The target is an IraD/Gp25-like domain-containing protein.

Target sequence: MASFGVALPVTRNDVNGYTVIDDFKTLIKQNLKMLILTAPGERVMTPNFGVGVRNYLFQNVGSEVFSEIENKIREQVKRYLSGVTILQVKFDSTGIDRNTLGLSIFYSVSDIGITDLLKFTI

Starting minibinder sequence: GDYEQEERDIVFRGEIRRAHVFKDDDEILLLFEPGEDGKPEAYTVDELREQFPDDDALREYLERLLQ

Structure prediction before any mutation:
């Protein structure tokens, strides 16, 4: 349990195991979303933190930008979200003419044995 | 987010594969656990349509997932 330091078999499962897991699922999802939306340099104390997905979109590059975003997501998660593995990243560009981009991120969290989906529109 | 999630064994391309099904009001997303190549595969319904011979086959497949 290196990433979160939670002793799931013995410490806080006794109240409501599903409630404890749901809290950690929510926290991890919020942290992952924050990592994706934060631009490098926004955090003064950790300037390398962040994917800055909106900054990539301002470049007006073609489909290559999606590969760049995915690579950055994987790098940032490996660096800052220990125990989280990115399984797949999918982009929905059907709304790009309306300045919208869908992002679907499938990931696993080894410490609590879950697989989950973070999906939002930029 | 607000997705209902379940794991089930699903027949896909003639093989039984373990998959996570994510569902909300408007969409279904599938994540198949890795095969021998070690890479997970994810599909939306629109991408699944390309994997089935016709709309009836896809519709029957989706009906079993929605049960």
């Amino acid at each position: 349990m290196a990433s979160f330091g939670v002793a799931l078999p013995v410490t806080r499962n006794d109240v409501n195991g599903y409630t404890v897991i749901d809290d950690f699922k929510t926290l991890i999802k919020q942290n992952l979303k924050m990592l994706i939306l934060t631009a490098p340099g926004e955090r003064v104390m950790t300037p390398n933190f962040g994917v800055g997905v909106r900054n990539y979109l301002f470049q007006n590059v073609g489909s290559e930008v999606f590969s760049e975003i995915e690579n950055k997501i994987r790098e940032q998660v490996k660096r800052y979200l220990s125990g989280v593995t990115i399984l797949q990243v999918k982009f929905d560009s059907t709304g790009i003419d309306r300045n919208t981009l869908g992002l679907s991120i499938f990931y696993s969290v080894s410490d609590i044995g879950i697989t989950d989906l973070l999906k939002f529109t930029i | 987010g607000d997705y209902e999630q379940e794991e089930r064994d699903i027949v896909f391309r003639g093989e039984i594969r373990r998959a996570h099904v994510f569902k909300d009001d408007d969409e279904i997303l599938l994540l198949f656990e890795p095969g021998e190549d070690g890479k997970p595969e994810a599909y939306t319904v629109d991408e699944l349509r390309e994997q089935f011979p016709d709309d009836d086959a896809l519709r029957e497949y989706l009906e079993r997932l929605l049960q």

All structures and binding outcomes described here are computed predictions, and none comes from measurement.

The first mutant is Leu29Phe/Asp37Ser/Glu47Phe/Glu60Asp. In the starting binder, Leu29 on the third strand rests against target Phe106 and Leu117, and Glu47 on the first helix forms a salt bridge with target Lys90. Asp37 and Glu60 make no lasting contact. Together, the substitutions are predicted to weaken the interaction, and no reliable bound arrangement emerges. The lost charge pair or the bulkier residue at position 29 could be responsible, but their effects cannot be separated.

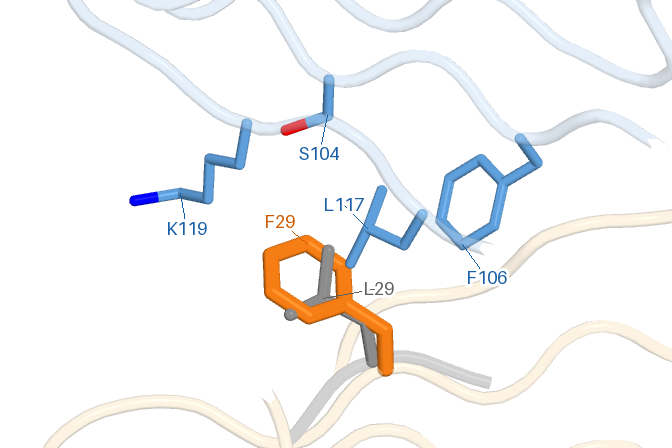
Leu29Phe is shown with the old side chain in gray, the new one in orange, and target Ser104, Phe106, Leu117 and Lys119 in blue. Dashes in these pictures mark polar contacts in a single prediction; the text follows the consensus of the predictions, so the two can differ.

Ala42Val alters the binder's fourth strand, where alanine nestles against target Gln88, Lys90 and Phe106 and makes a backbone hydrogen bond to Lys90. The predicted grip of this mutant on the target loosens, and its placement becomes uncertain. Valine generally suits a strand, so the likelier problem is a lack of room for its extra methyl groups.

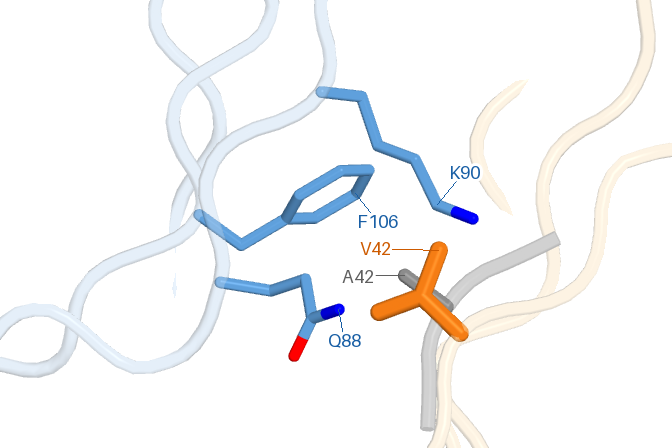
Ala42Val is shown beside target Gln88, Lys90 and Phe106.

Ala42Arg replaces the same closely packed alanine with a long, positively charged residue. The consequence is that predicted binding worsens greatly, with no dependable model of the complex. Crowding is again plausible, perhaps compounded by repulsion from target Lys90.

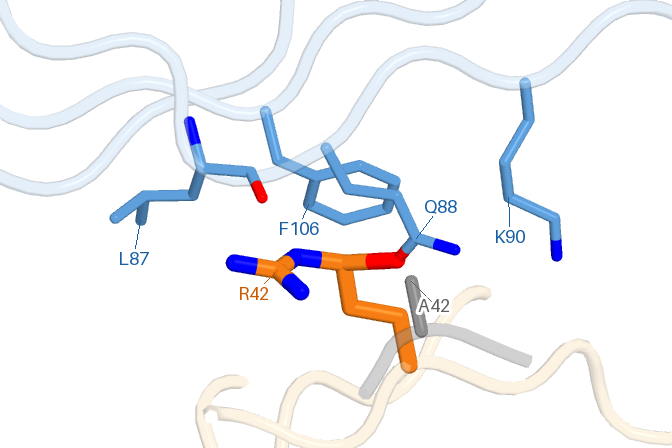
Ala42Arg is shown with target Leu87, Gln88, Lys90 and Phe106.

Gly1Arg/Tyr3Phe/Phe22Ile/Tyr43Arg changes several aromatic residues of the binder. Tyr3, in the opening loop, lies against target Leu117 and Lys119, while Phe22 on the second strand covers target Phe106, Thr115, Asp116 and Leu117. Gly1 and Tyr43 only graze target Lys29 and Lys90, respectively. The thing to know about this combination is that it sharply weakens the modelled interaction, leaving no trustworthy contacts to inspect. Isoleucine may fail to cover the surface spanned by the Phe22 ring, although the other substitutions could also contribute.

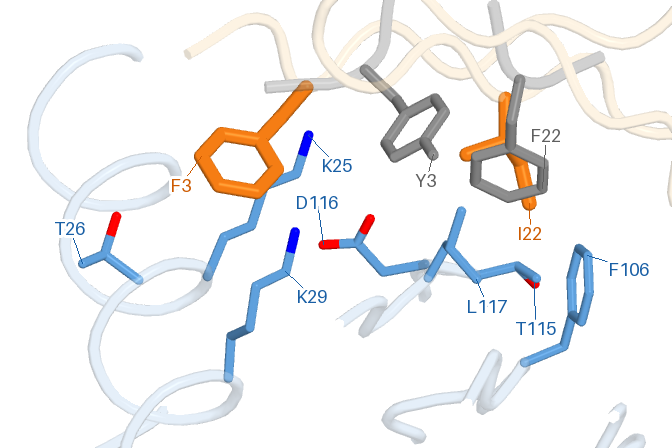
Phe22Ile and Tyr3Phe appear among target residues including Lys29, Phe106, Thr115, Asp116 and Leu117.

Ala57Pro falls in the binder's second helix, at a position with no persistent target contact. The computed grip tightens, and this mutant becomes the best design so far. Proline also stays clear of the target, but binder Asp24 gains a salt bridge to target Lys119, binder Leu31 reaches target Gln88, and binder Leu29 leaves target Leu117. Proline restricts the backbone and might subtly adjust the fold, so any benefit is probably indirect.

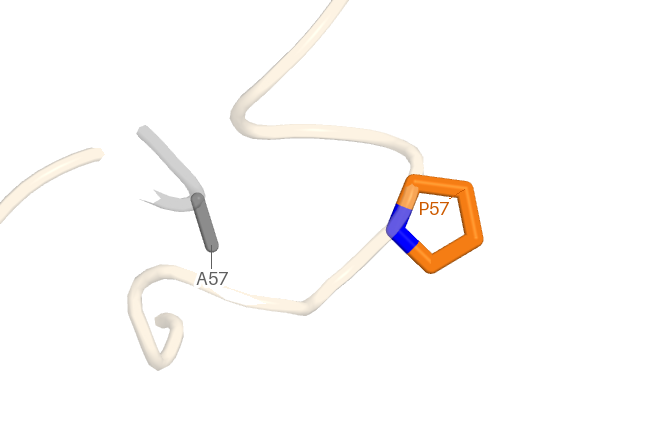
Ala57Pro is shown with the old binder overlaid on the new pose and no target residue close enough to draw.

With Pro57 carried forward, Lys23Arg exchanges one positive residue for another at a second-strand position that does not engage the target. Predicted binding holds at about the same level, and the substitution is not kept. Arginine finds no stable partner either. The bridge from binder Asp24 to target Lys119 disappears, which suggests that this pairing is not essential.

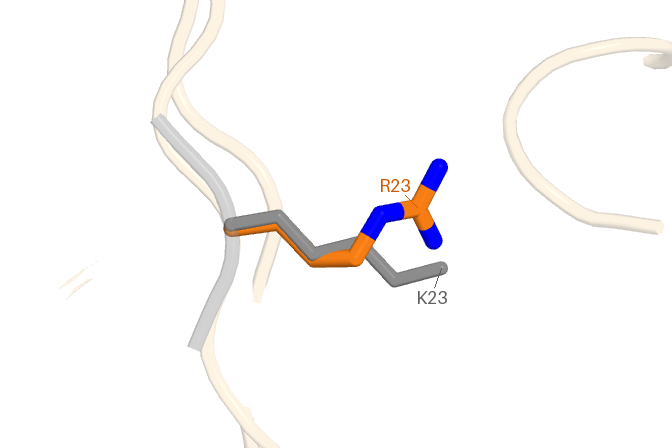
Lys23Arg is shown with no target residue within drawing distance.

Glu47Asn removes the charge from the binder residue that pairs with target Lys90. This substitution is predicted to weaken the interaction. The shorter, neutral asparagine makes no lasting target contact; meanwhile, binder Leu29 regains target Leu117, and binder Asp24 loses target Lys119. Since that last loss is tolerated in Lys23Arg, the missing bridge to Lys90 is the more likely cause.

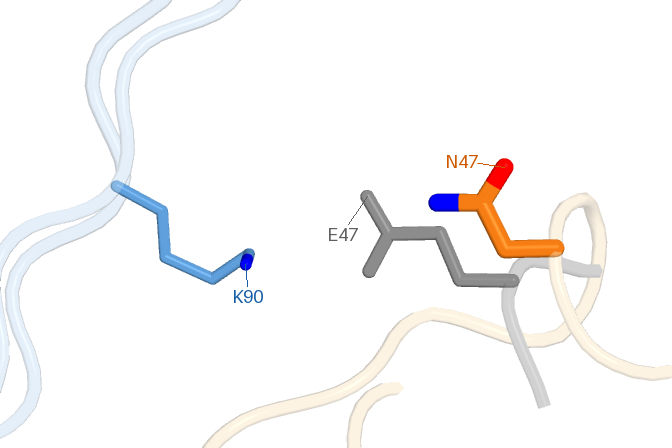
Glu47Asn is shown with target Lys90.

Glu41Phe puts an aromatic ring on the binder's fourth strand, where glutamate only brushes target Gln88. The modelled grip of the mutant loosens. Phenylalanine makes equally marginal contact, while binder Leu29 again picks up target Leu117 and binder Asp24 releases target Lys119. The ring apparently finds little to bury itself against, but the contacts do not clearly explain the decline.

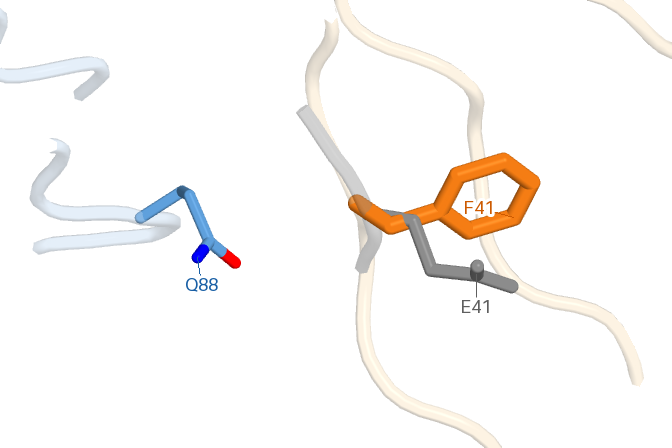
Glu41Phe is shown next to target Gln88.

Next comes Tyr3Glu/His20Thr/Glu41Ile/Ala42Val. In the best design so far, Tyr3 hydrogen-bonds to target Lys29, Asp116 and the backbone of Leu117, against which it also packs. Binder His20, on the second strand, meets target Thr115, while Glu41 skims target Gln88 and Ala42 occupies its usual site. Predicted binding worsens markedly, and the binder cannot be placed with confidence. Ala42Val is already unfavorable alone in the starting design, and removing the rings at positions 3 and 20 may add to the cost.

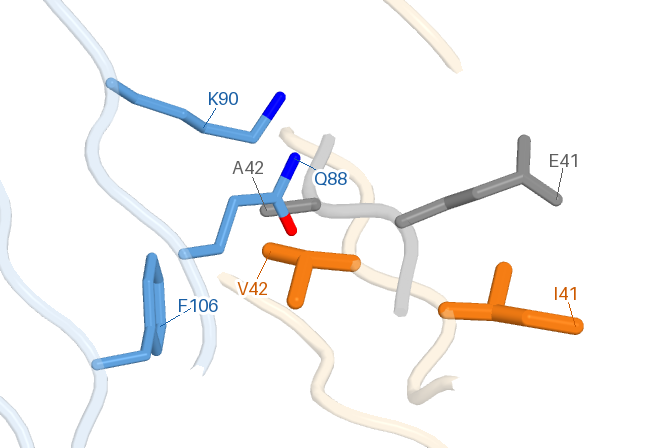
Ala42Val and Glu41Ile are shown with target Gln88, Lys90 and Phe106.

Glu27Asp/Leu31Gln/Glu41Met/Ala42Thr spans the binder's third and fourth strands. Besides changing positions 41 and 42 near target Gln88, it shortens Glu27, which pairs with target Lys119, and replaces Leu31, which lies against target Leu87, Gln88 and Phe106. The result is a much weaker predicted interaction, without a well-defined complex. Polar glutamine may suit the largely hydrophobic patch poorly, and threonine branches close to the backbone as valine does, but neither effect is isolated.

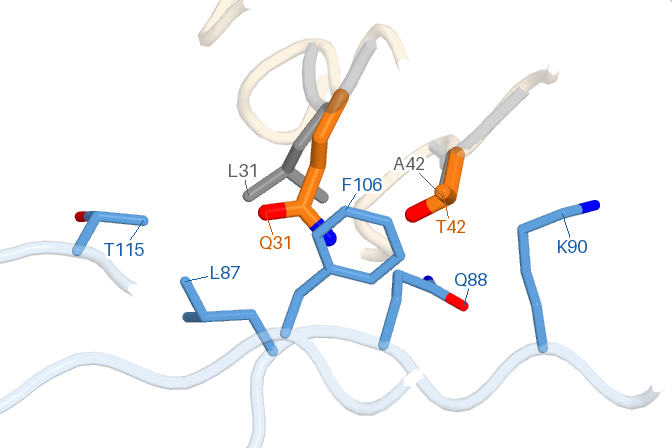
Leu31Gln and Ala42Thr are overlaid on the earlier design's pose, beside target Leu87, Gln88, Lys90, Phe106 and Thr115.

Ile10Val trims a carbon from a first-strand binder residue that has no regular contact with the target. The predicted grip tightens, and Val10 joins Pro57 in the best design so far. Valine likewise stays outside the interface. Binder Leu29 now leans on target Lys90, and binder Glu27 stops packing against target Lys119 while keeping its salt bridge. A small shift in the binder's own packing is possible, though the contacts establish no cause.

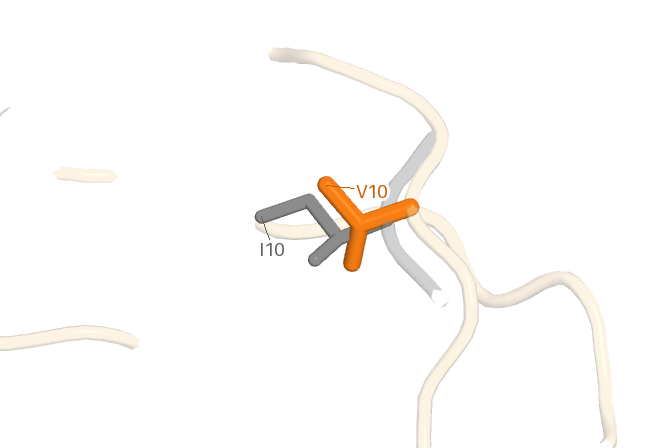
Ile10Val is shown with no target residue near enough to include.

Arg49Met removes a positive charge from the binder's first helix, at a site without sustained target contact. Computed binding holds roughly steady, and the best design so far is unchanged. Methionine neither adds nor disturbs a contact, consistent with a position that matters little to recognition.

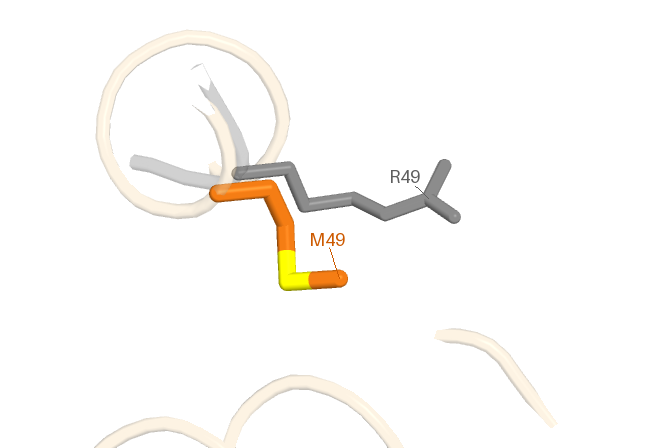
Arg49Met is shown without target residues, as none lies close by.

Gly1Ser adds a small polar side chain at the binder's amino terminus, where glycine makes glancing contact with target Lys29. The substitution leaves the predicted interaction essentially alone and is set aside. Serine has no consistent target partner, so the original touch probably contributes little.

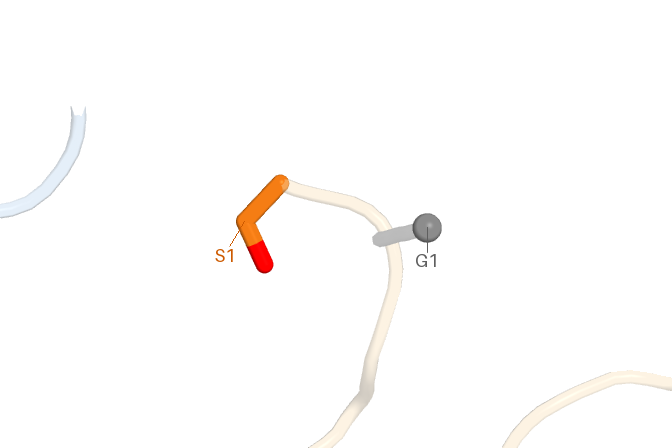
Gly1Ser is shown with the old binder superimposed on the new pose and no target residue in drawing range.

Tyr3Glu/His20Ile/Leu29Tyr/Ala42Thr reaches across the interface. At this stage, binder Tyr3 contacts target Leu117 and Lys119, and binder His20 contacts target Thr115. Binder Leu29 and Ala42 both meet target Lys90 and Phe106, with the alanine also touching target Gln88. The modelled grip loosens severely, and no credible docking remains. Enlarging both residues beside target Phe106 may crowd that surface, while glutamate would poorly replace the packing of Tyr3; the individual contributions are unresolved.

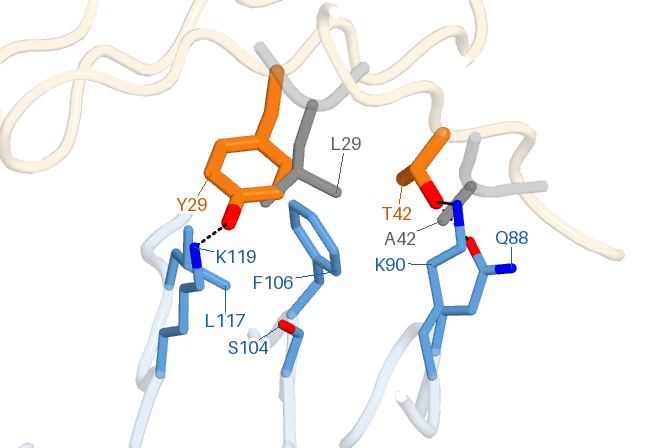
Leu29Tyr and Ala42Thr are shown with target Gln88, Lys90, Ser104, Phe106, Leu117 and Lys119.

Gly1Ser/Asp26Glu/Lys39Gly/Arg49Met combines two earlier substitutions with two others in binder loops. Of the original residues, Gly1 grazes target Lys29 and the rest make no lasting contact. Predicted binding improves, and all four substitutions are carried forward. Glu26 forms a new salt bridge with target Lys119, plausibly because glutamate reaches farther than aspartate, while the other new residues have no steady partners. Gly1Ser and Arg49Met each change little alone, which points toward Asp26Glu, but a contribution from Lys39Gly or from the combination cannot be excluded.

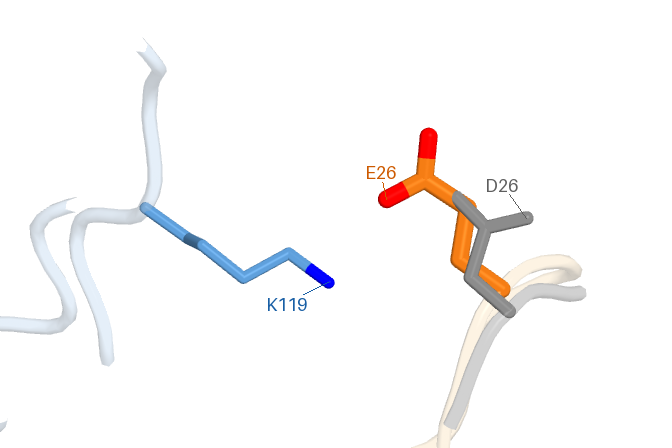
Asp26Glu is shown with target Lys119.

Tyr3Asp/Leu31Val/Pro40Leu/Ala42Tyr includes the binder's loop proline, which sits against target Leu87 and Gln88 and makes a backbone hydrogen bond to the latter. Of the other binder residues, Tyr3 touches target Leu117, Leu31 covers target Leu87, Gln88 and Phe106, and Ala42 meets target Gln88 and Phe106. This combination is predicted to weaken the interaction greatly, and its bound geometry is uncertain. A tyrosine too large for position 42 would fit the earlier results, although altered packing at the other sites may matter too.

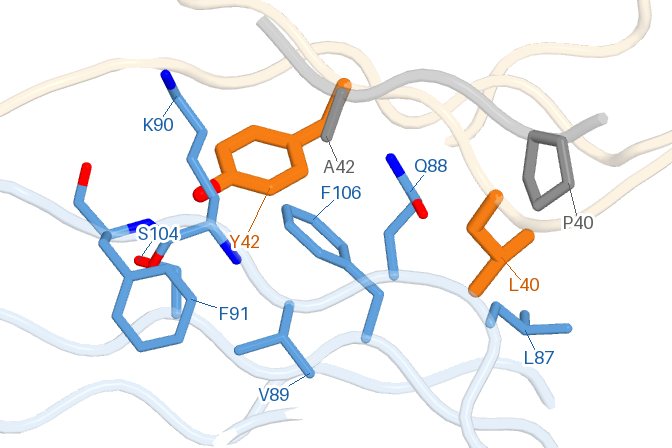
Ala42Tyr and Pro40Leu are overlaid on the earlier design's pose, among target residues including Leu87, Gln88, Lys90 and Phe106.

The best design overall is Gly1Ser/Ile10Val/Asp26Glu/Lys39Gly/Arg49Met/Ala57Pro. It is predicted to bind far better than the starting design, and its interface is modelled with confidence.

Final sequence: SDYEQEERDVVFRGEIRRAHVFKDDEEILLLFEPGEDGGPEAYTVDELMEQFPDDDPLREYLERLLQ

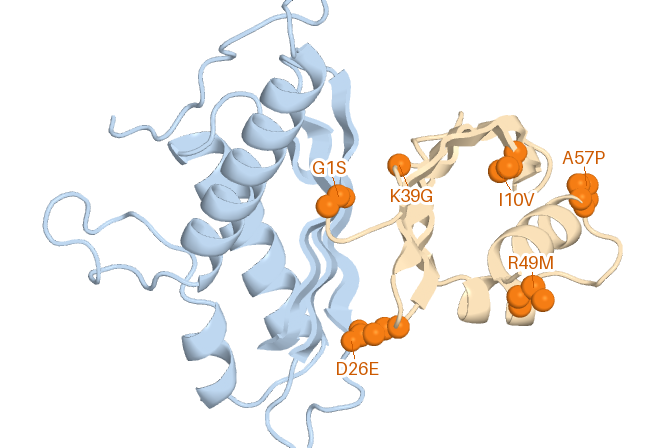
The whole final complex is shown with the target in pale blue, the binder in pale orange, and side chains that differ from the start as orange spheres.

Against this target, the predictions favor a close-fitting, largely hydrophobic face over the strands around target Phe106. The binder supplies an aromatic ring at Phe22, leucines at positions 29 and 31, and a very small side chain at Ala42. Around them, binder Pro40 meets target Leu87 and Gln88, and binder Tyr3 covers target Leu117. Binder His20 rests on target Thr115, whose backbone hydrogen-bonds to binder Gln5. The evidence is most direct for alanine at position 42, since the other packing residues are changed only in combination and Gln5 is never varied.

The predictions also favor acidic side chains within reach of the target's lysines: binder Glu47 for target Lys90, and binder Asp24, Glu26 and Glu27 for target Lys119. They disfavor larger or branched residues at binder position 42, loss of the acid at 47, phenylalanine at 41, and replacing several packing residues at once. The predicted gains come from keeping the central side chains intact while adjusting the loops and positions outside the interface, such as binder Val10 and Pro57.